A binder for this site on the flagellar protein FliL, from Rhodospirillales, faces a mixed chemical problem. An exposed strand edge offers backbone hydrogen bonds, while nonpolar patches beside it are interspersed with charged side chains. The binder has to displace water from this surface without leaving polar groups short of partners.

Target sequence: MLLLGGGFTAHMMGATEAIFGKPAITEVTLEIGKPVIQALPEIRTDLKKIGRRNHFIKLNLIVQVNENDLHVLQDETKLALIVDNIKTQLRDLEYKDVIGKEGSERLRFELLNVINFAIAPVKAHTVLFKDLIIQ

Starting minibinder, 79 residues: GLRLIREYDEKTILLARVKDEDGNVVAKLFPYGEKDGPLLARIDIITKDGEELEAFLQADSVDEAEQYFFLFVKEIRAN

The predicted pose of the binder on its target:
Amino acid sequence: MLLLGGGFTAHMMGATEAIFGKPAITEVTLEIGKPVIQALPEIRTDLKKIGRRNHFIKLNLIVQVNENDLHVLQDETKLALIVDNIKTQLRDLEYKDVIGKEGSERLRFELLNVINFAIAPVKAHTVLFKDLIIQ
Amino acid sequence: GLRLIREYDEKTILLARVKDEDGNVVAKLFPYGEKDGPLLARIDIITKDGEELEAFLQADSVDEAEQYFFLFVKEIRAN
């Protein structure tokens, strides 16, 4: 029993990986800093007015950024400017382009770009939409 | 705790899953958009309160996306 070779063990591990694919992971190796999450203040603003009706958007977002950048999102003055920049970008969106299934999905990915433009040079890797309402 | 399960790179539309200690799937990572350019992906998450939410990420590779995904899910479900 004590003479079970490393070859037998390595063979069993290799076969298992080939059958079941990549092994499960319980820890992530640290790579380019430590990503952390931060909630943004609630954002409410108008969409671009076309025609007679006004449309509004309400957002509650959580962003994932590197820990070294978190301080930018926690500084109240900088955060207020960031929120205003996000609102300015949203006011350029037309209602017709953000309704429906395809429009709403496109909006969610476009909001990742809008946020990254507003918070530059900080980068959000992930944006969670806790709430997104268009009225 | 949480376990990240990376999927086969074949004809699947799912890049990864996260399971809790009981084996329940609590998050899924799906590729989104065109293959040219950076990797875009949608995350479906179930919070500890049972709320179903969506998140969206961008990464330079599948491995990077899976790591951001796993860390993101851990943070969301820790709070």

All structures are computed, and each effect reflects how a prediction rates the interface, with nothing measured. At the start, the binder's fifth strand pairs with target His125, Val127 and Phe129, and its helix lies across target Pro35, Ile37 and Leu128. Each mutant is made from, and compared with, the best design so far, called the reference. Mutations are always in the binder.

## Mutant 1

Alanine goes in place of Leu2, a loop residue grazing target Ile25 and Thr26, and arginine in place of Tyr68. This helix tyrosine lies against target Ile32, Pro35 and His125 and has a backbone hydrogen bond to Gln64.

The pair is predicted to impair binding and is dropped. Arg68 hydrogen-bonds to target His125 but loses the tyrosine's other partners, Ala2 makes no lasting contact, and the binder shifts. Lost ring packing is a plausible cause, though neither mutation is isolated.

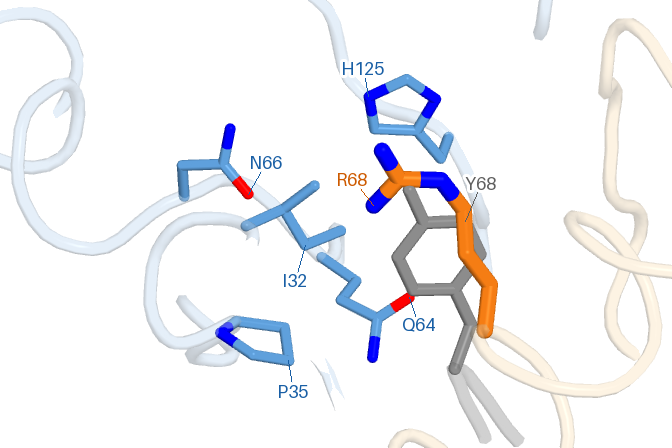
Arginine (orange) in place of binder Tyr68 (gray), with target Ile32, Pro35, Gln64 and His125 in blue. Each close-up shows one of several predicted models, with close polar atoms joined by dashes; the description keeps to bonds found in a majority of the models.

## Mutant 2

Phenylalanine in place of Tyr8 removes a hydroxyl from a first-strand residue resting on target Gly21. Predicted binding is about the same, and the reference stands. Phe8 has no persistent partner, suggesting that the glycine contact contributes little.

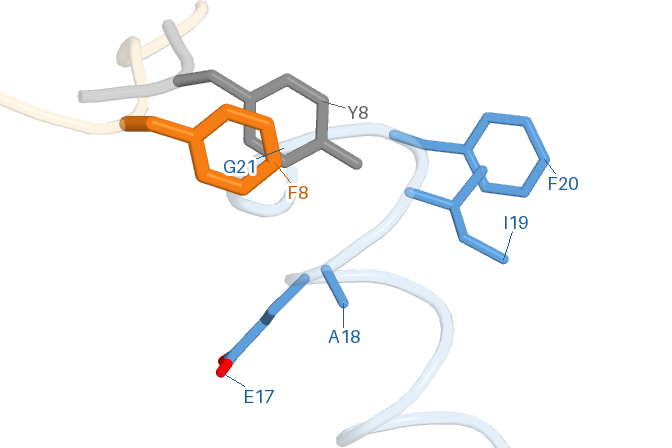
Phenylalanine in place of binder Tyr8, near target Ile19, Phe20 and Gly21.

## Mutant 3

Alanine in place of Leu71 shortens a helix side chain that touches target Val28 and Pro35. This is predicted to improve binding, and Ala71 enters the reference. It keeps the Pro35 contact, while neighbouring binder Phe70 gains one with target Glu27. Leucine's particular shape may hinder the seating of the helix.

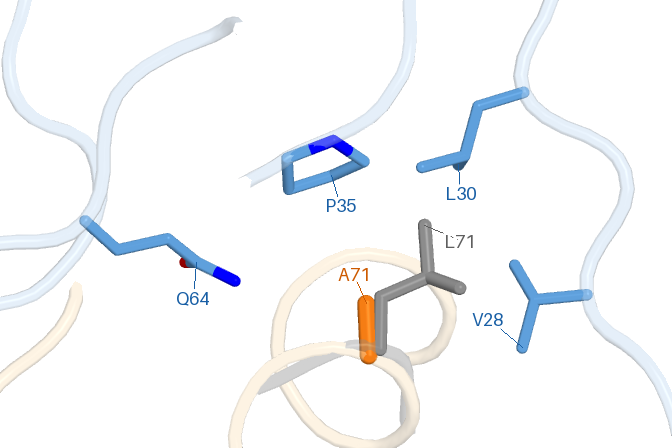
Alanine in place of binder Leu71, among target Val28, Leu30, Pro35 and Gln64.

## Mutant 4

This mutant has aspartate in place of Arg6, which meets target Lys22 from the first strand, and asparagine in place of Phe72, whose ring reaches from the helix to target Ile37, Gln64, Thr126 and Leu128.

The mutations are predicted to impair binding severely and are discarded. No reliable bound arrangement emerges, so new contacts cannot be read. A small amide probably substitutes poorly for a ring on this largely nonpolar patch, but the charge reversal may also contribute.

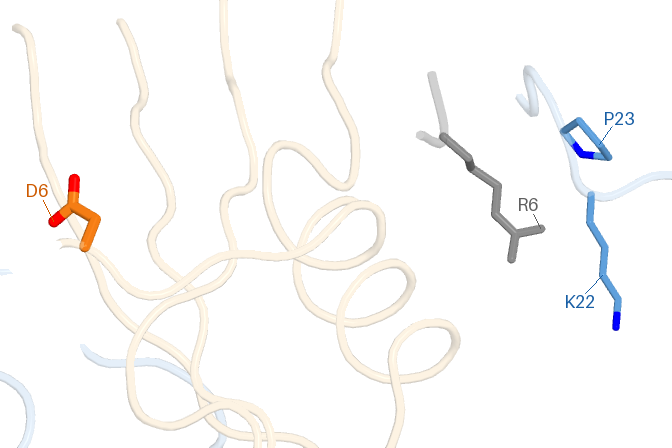
Aspartate in place of binder Arg6, overlaid on the reference pose near target Lys22 and Pro23.

## Mutant 5

Two loop positions change, with arginine in place of Tyr32, which leans on target Glu105 and Phe109, and leucine in place of Asn79, which has no regular partner.

Together they are predicted to improve binding, and both are carried forward. Arg32 retains both contacts and adds a salt bridge to target Glu105. Leu79 reaches target Ile37, and binder Ile76 now meets target Ile62. Charge pairing, wider nonpolar coverage or both could explain the gain.

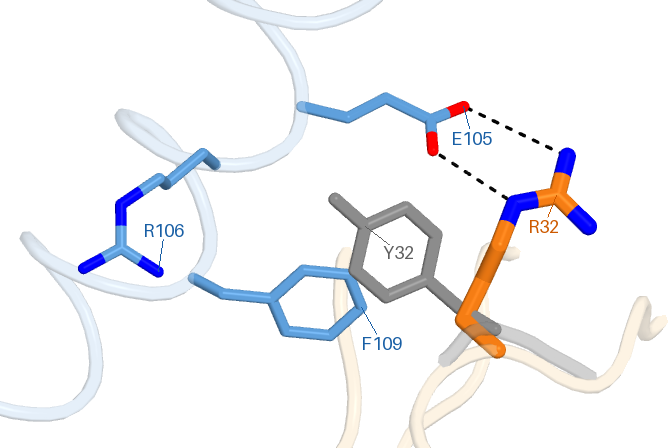
Arginine in place of binder Tyr32, beside target Glu105, Arg106 and Phe109.

## Mutant 6

The helix receives proline in place of Glu66, which brushes target Lys22, and valine in place of Glu75, which lies against target Ile37.

A large loss of binding is predicted, so neither is kept. The binder can no longer be placed with confidence. Proline lacks the backbone hydrogen-bond donor that a helix uses, and valine favors strands, so either might disturb the helix that presents the binding side chains.

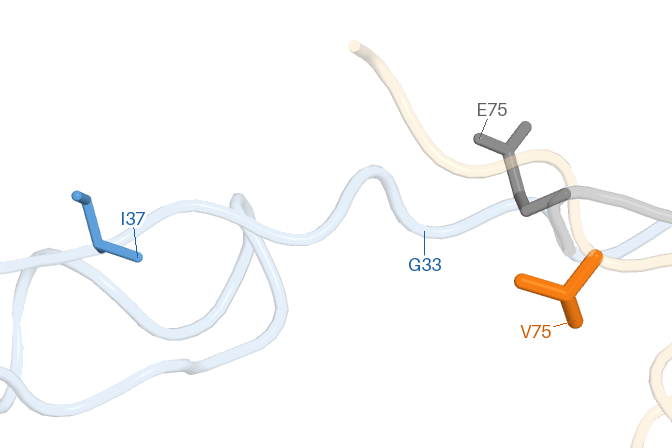
Valine in place of binder Glu75, with target Gly33 and Ile37.

## Mutant 7

Aspartate stands in place of Glu21 in a loop, and lysine in place of Ile46 on the fourth strand. Neither original residue holds a target contact. Predicted binding hardly moves, and the reference stays. The new residues also stay off the target. Contacts from binder Leu4 to target Ile25 and binder Arg6 to target Lys22 disappear, suggesting that they are dispensable.

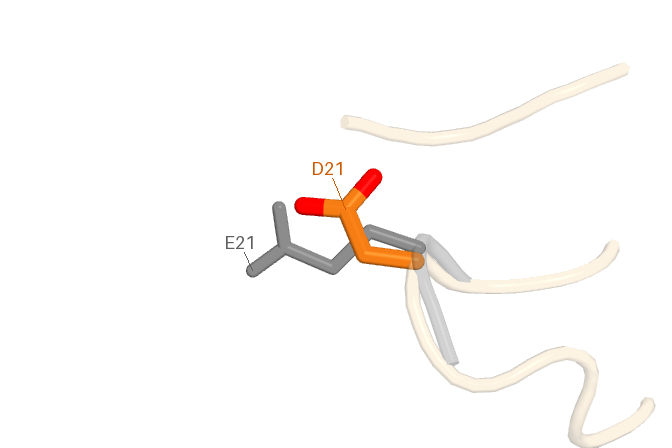
Aspartate in place of binder Glu21, with the reference overlaid on the new pose and no target residue nearby.

## Mutant 8

Methionine in place of Leu57 alters a fifth-strand residue that skims target Phe109, Leu112, His125 and Thr126. With it comes lysine in place of Glu64, a helix residue without a steady partner.

The pair leaves modelled binding essentially unchanged and is not adopted. Met57 makes the same glancing contacts and Lys64 finds none, so the target probably encounters much the same surface.

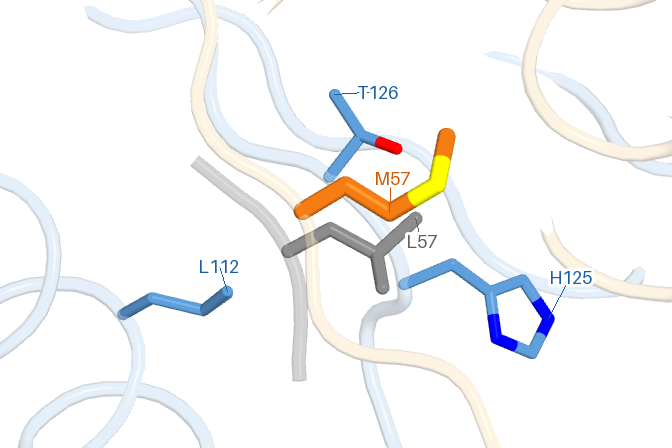
Methionine in place of binder Leu57, near target Leu112, His125 and Thr126.

## Mutant 9

The fifth strand takes glutamine in place of Leu53, which touches target Leu128 and Lys130, and valine in place of Phe56, which covers target Glu105, Arg108, Phe109 and Phe129.

No clear change in binding is predicted, and the reference holds. Gln53 keeps target Leu128, while Val56 keeps target Arg108, Phe109 and the backbone bond to Val127. The binder shifts, its Arg42 reaching target Glu105 and its Glu51 losing a salt bridge to target Lys130. Gains and losses may cancel.

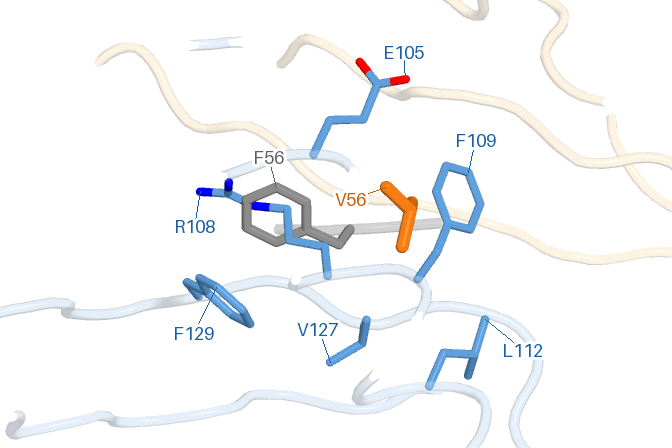
Valine in place of binder Phe56, facing target Arg108, Phe109, Val127 and Phe129.

## Mutant 10

Glycine in place of Ile13 removes a loop side chain with no stable target contact. The mutation is predicted to be neutral for binding and is set aside. Gly13 likewise has no partner, and the contacts of binder Leu4 and Arg6 with target Ile25 and Lys22 again lapse without evident cost.

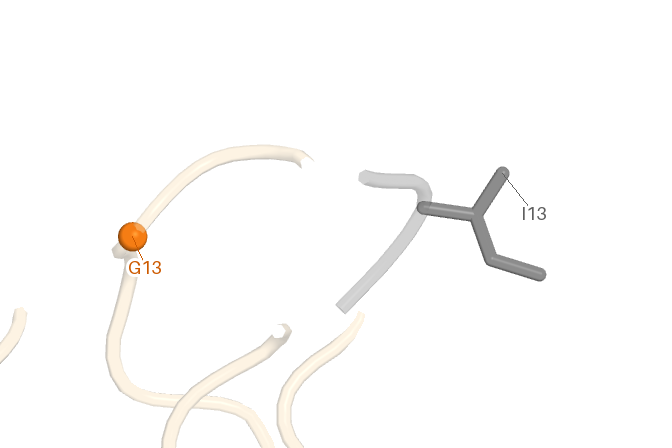
Glycine in place of binder Ile13, with the reference overlaid on the new pose and no target residue in range.

## Mutant 11

Phenylalanine in place of Ile45, a fourth-strand residue just reaching target Leu128, accompanies valine in place of Phe56, the ring over target Glu105, Arg108, Phe109 and Phe129.

Computed binding stays level, so the reference is retained. Phe45 settles against target Leu128, and Val56 against target Arg108 and Phe109. In the shifted pose, binder Glu75 hydrogen-bonds to the backbone of target Ile37, while binder Leu4 and Arg6 lose contacts. The rearrangement appears to be an even trade.

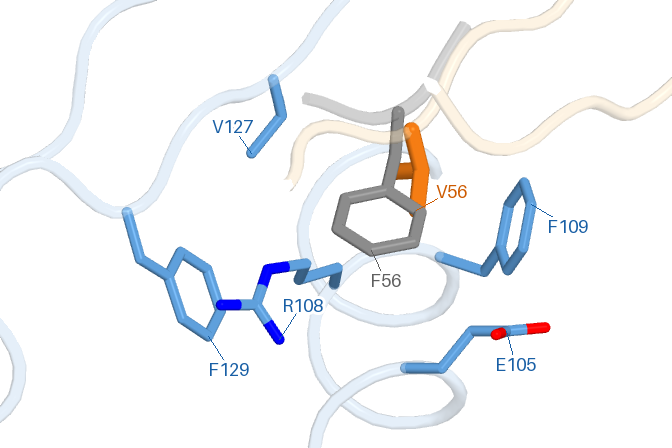
Valine in place of binder Phe56, with target Glu105, Arg108, Phe109 and Phe129.

## Mutant 12

Glutamate goes in place of Leu40, which rests on target Phe109 from the fourth strand, and phenylalanine in place of Leu57, which lightly touches target Phe109, Leu112, His125 and Thr126.

This combination is predicted to impair binding greatly and is rejected. Glu40 still lies against target Phe109, Phe57 meets target His125, and binder Arg32 loses its packing against target Glu105. Holding a carboxylate against a nonpolar ring is likely costly, although the bulkier Phe57 may share the blame.

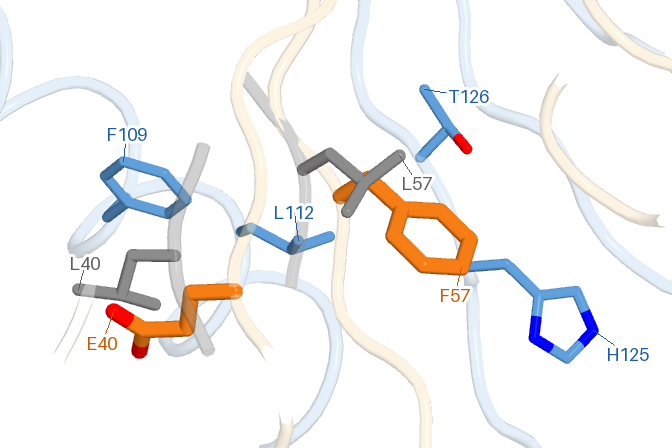
Phenylalanine in place of binder Leu57 and glutamate in place of Leu40, with target Phe109, Leu112, His125 and Thr126.

## Mutant 13

Here tryptophan is in place of Ala41, a fourth-strand residue grazing target Phe109, and glutamate in place of Tyr68, which contacts target Leu30, Ile32, Pro35, Gln64 and His125.

Predicted binding falls sharply, and the reference remains. Trp41 finds no steady partner, and Glu68 holds only target His125, through packing and a hydrogen bond. Both charges tried at position 68 thus accompany a loss, which points to the missing ring, although each comes with a second mutation.

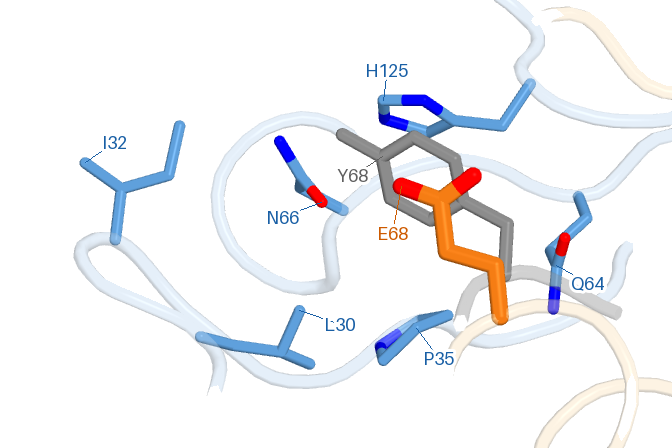
Glutamate in place of binder Tyr68, among target Leu30, Ile32, Pro35 and His125.

## Mutant 14

Glycine in place of Ile13, off the interface, is combined with valine in place of Phe56, which contacts target Glu105, Arg108, Phe109 and Phe129.

The combination is predicted to improve binding and becomes the reference. Val56 preserves the backbone bond to target Val127 and packing with target Arg108 and Phe109. Binder Arg42 reaches target Glu105, and binder Glu54 gains a backbone hydrogen bond to target Arg108. The smaller, strand-favoring valine may let these neighbours approach. Yet Gly13 alone and Val56 with other partners are predicted to be neutral, so the benefit seems to depend on context in a way the contacts do not explain.

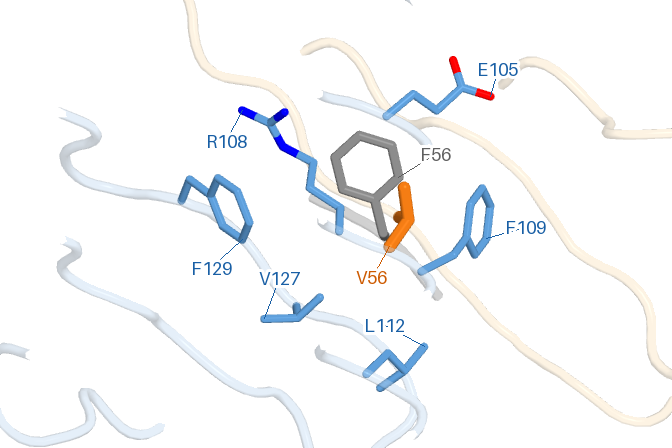
Valine in place of binder Phe56, beside target Glu105, Arg108, Phe109 and Val127.

## Mutant 15

Arginine in place of Leu79 puts a charged side chain at the terminal position touching target Ile37. Binding is predicted to be much the same, and leucine stays. Arg79 also lies against Ile37, perhaps using the hydrocarbon part of its side chain as leucine does.

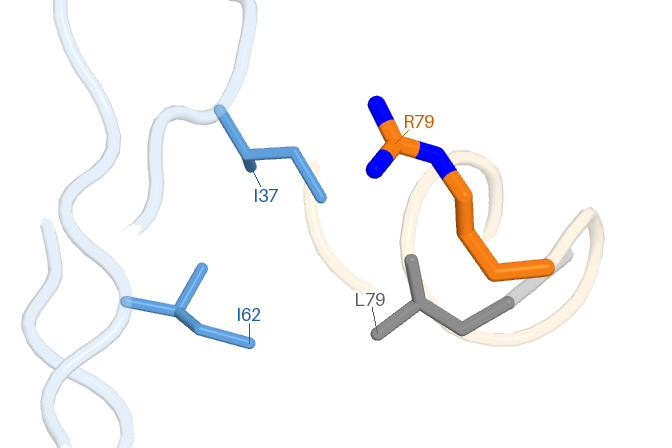
Arginine in place of binder Leu79, near target Ile37 and Ile62.

## Mutant 16

Glutamine in place of Glu66 removes a helix charge that now has no consistent target contact. The prediction shows no appreciable effect on binding, and the mutation is not kept. Gln66 also lacks a partner, so this charge appears unimportant.

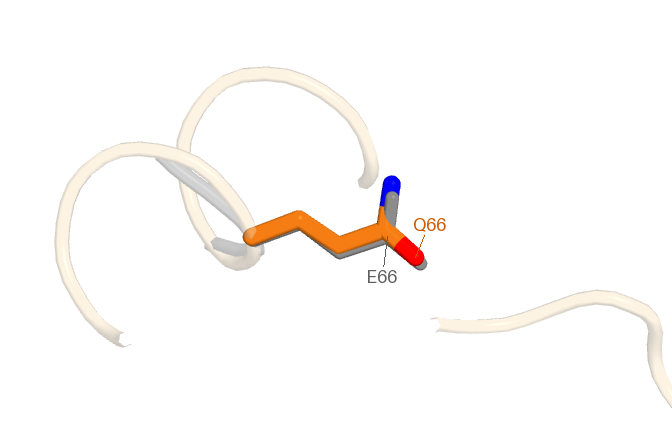
Glutamine in place of binder Glu66, with no target residue close enough to show.

## Mutant 17

Isoleucine in place of Ala71 adds bulk where the helix meets target Pro35. Expected binding is about equal, and alanine remains. Ile71 keeps the same contact, so the earlier gain over leucine probably reflects side-chain shape or context more than size alone.

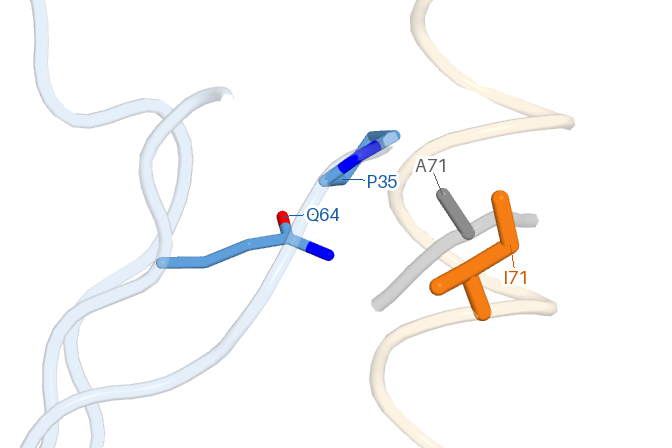
Isoleucine in place of binder Ala71, beside target Pro35 and Gln64.

## What the predictions favor

The best design is mutant 14, carrying Gly13, Arg32, Val56, Ala71 and Leu79. Its interface is modelled confidently, and it is predicted to bind far better than the start.

Final sequence: GLRLIREYDEKTGLLARVKDEDGNVVAKLFPRGEKDGPLLARIDIITKDGEELEAVLQADSVDEAEQYFFAFVKEIRAL

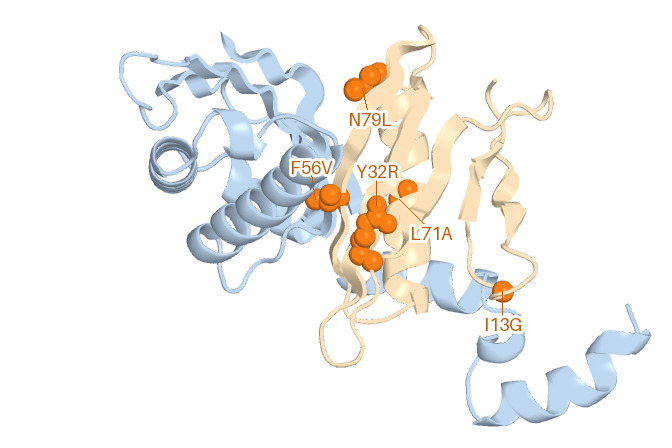
The final complex, with the target pale blue, the binder pale orange and side chains that differ from the start as orange spheres.

The predictions favor a binder strand that pairs through the backbone at positions 56 and 58 with target Val127 and His125, with valine sufficient at 56. On the binder helix, they favor aromatic residues at 68, over target Pro35 and His125, and at 72, over target Ile37 and Leu128, although this evidence comes from double mutants. Alanine or isoleucine suits binder position 71, and leucine or arginine at 79 can cover target Ile37.

Facing the target's helix, the preferred binder keeps nonpolar Leu40 on target Phe109 and offers Arg32 and Arg42 as salt-bridge partners for target Glu105. At the margins, binder Glu51 and Asp60 pair with target Lys130 and Lys123, respectively. The predictions argue against charged or small polar replacements for the packing residues at binder positions 40, 68 and 72, and against residues that disrupt the binder's helix.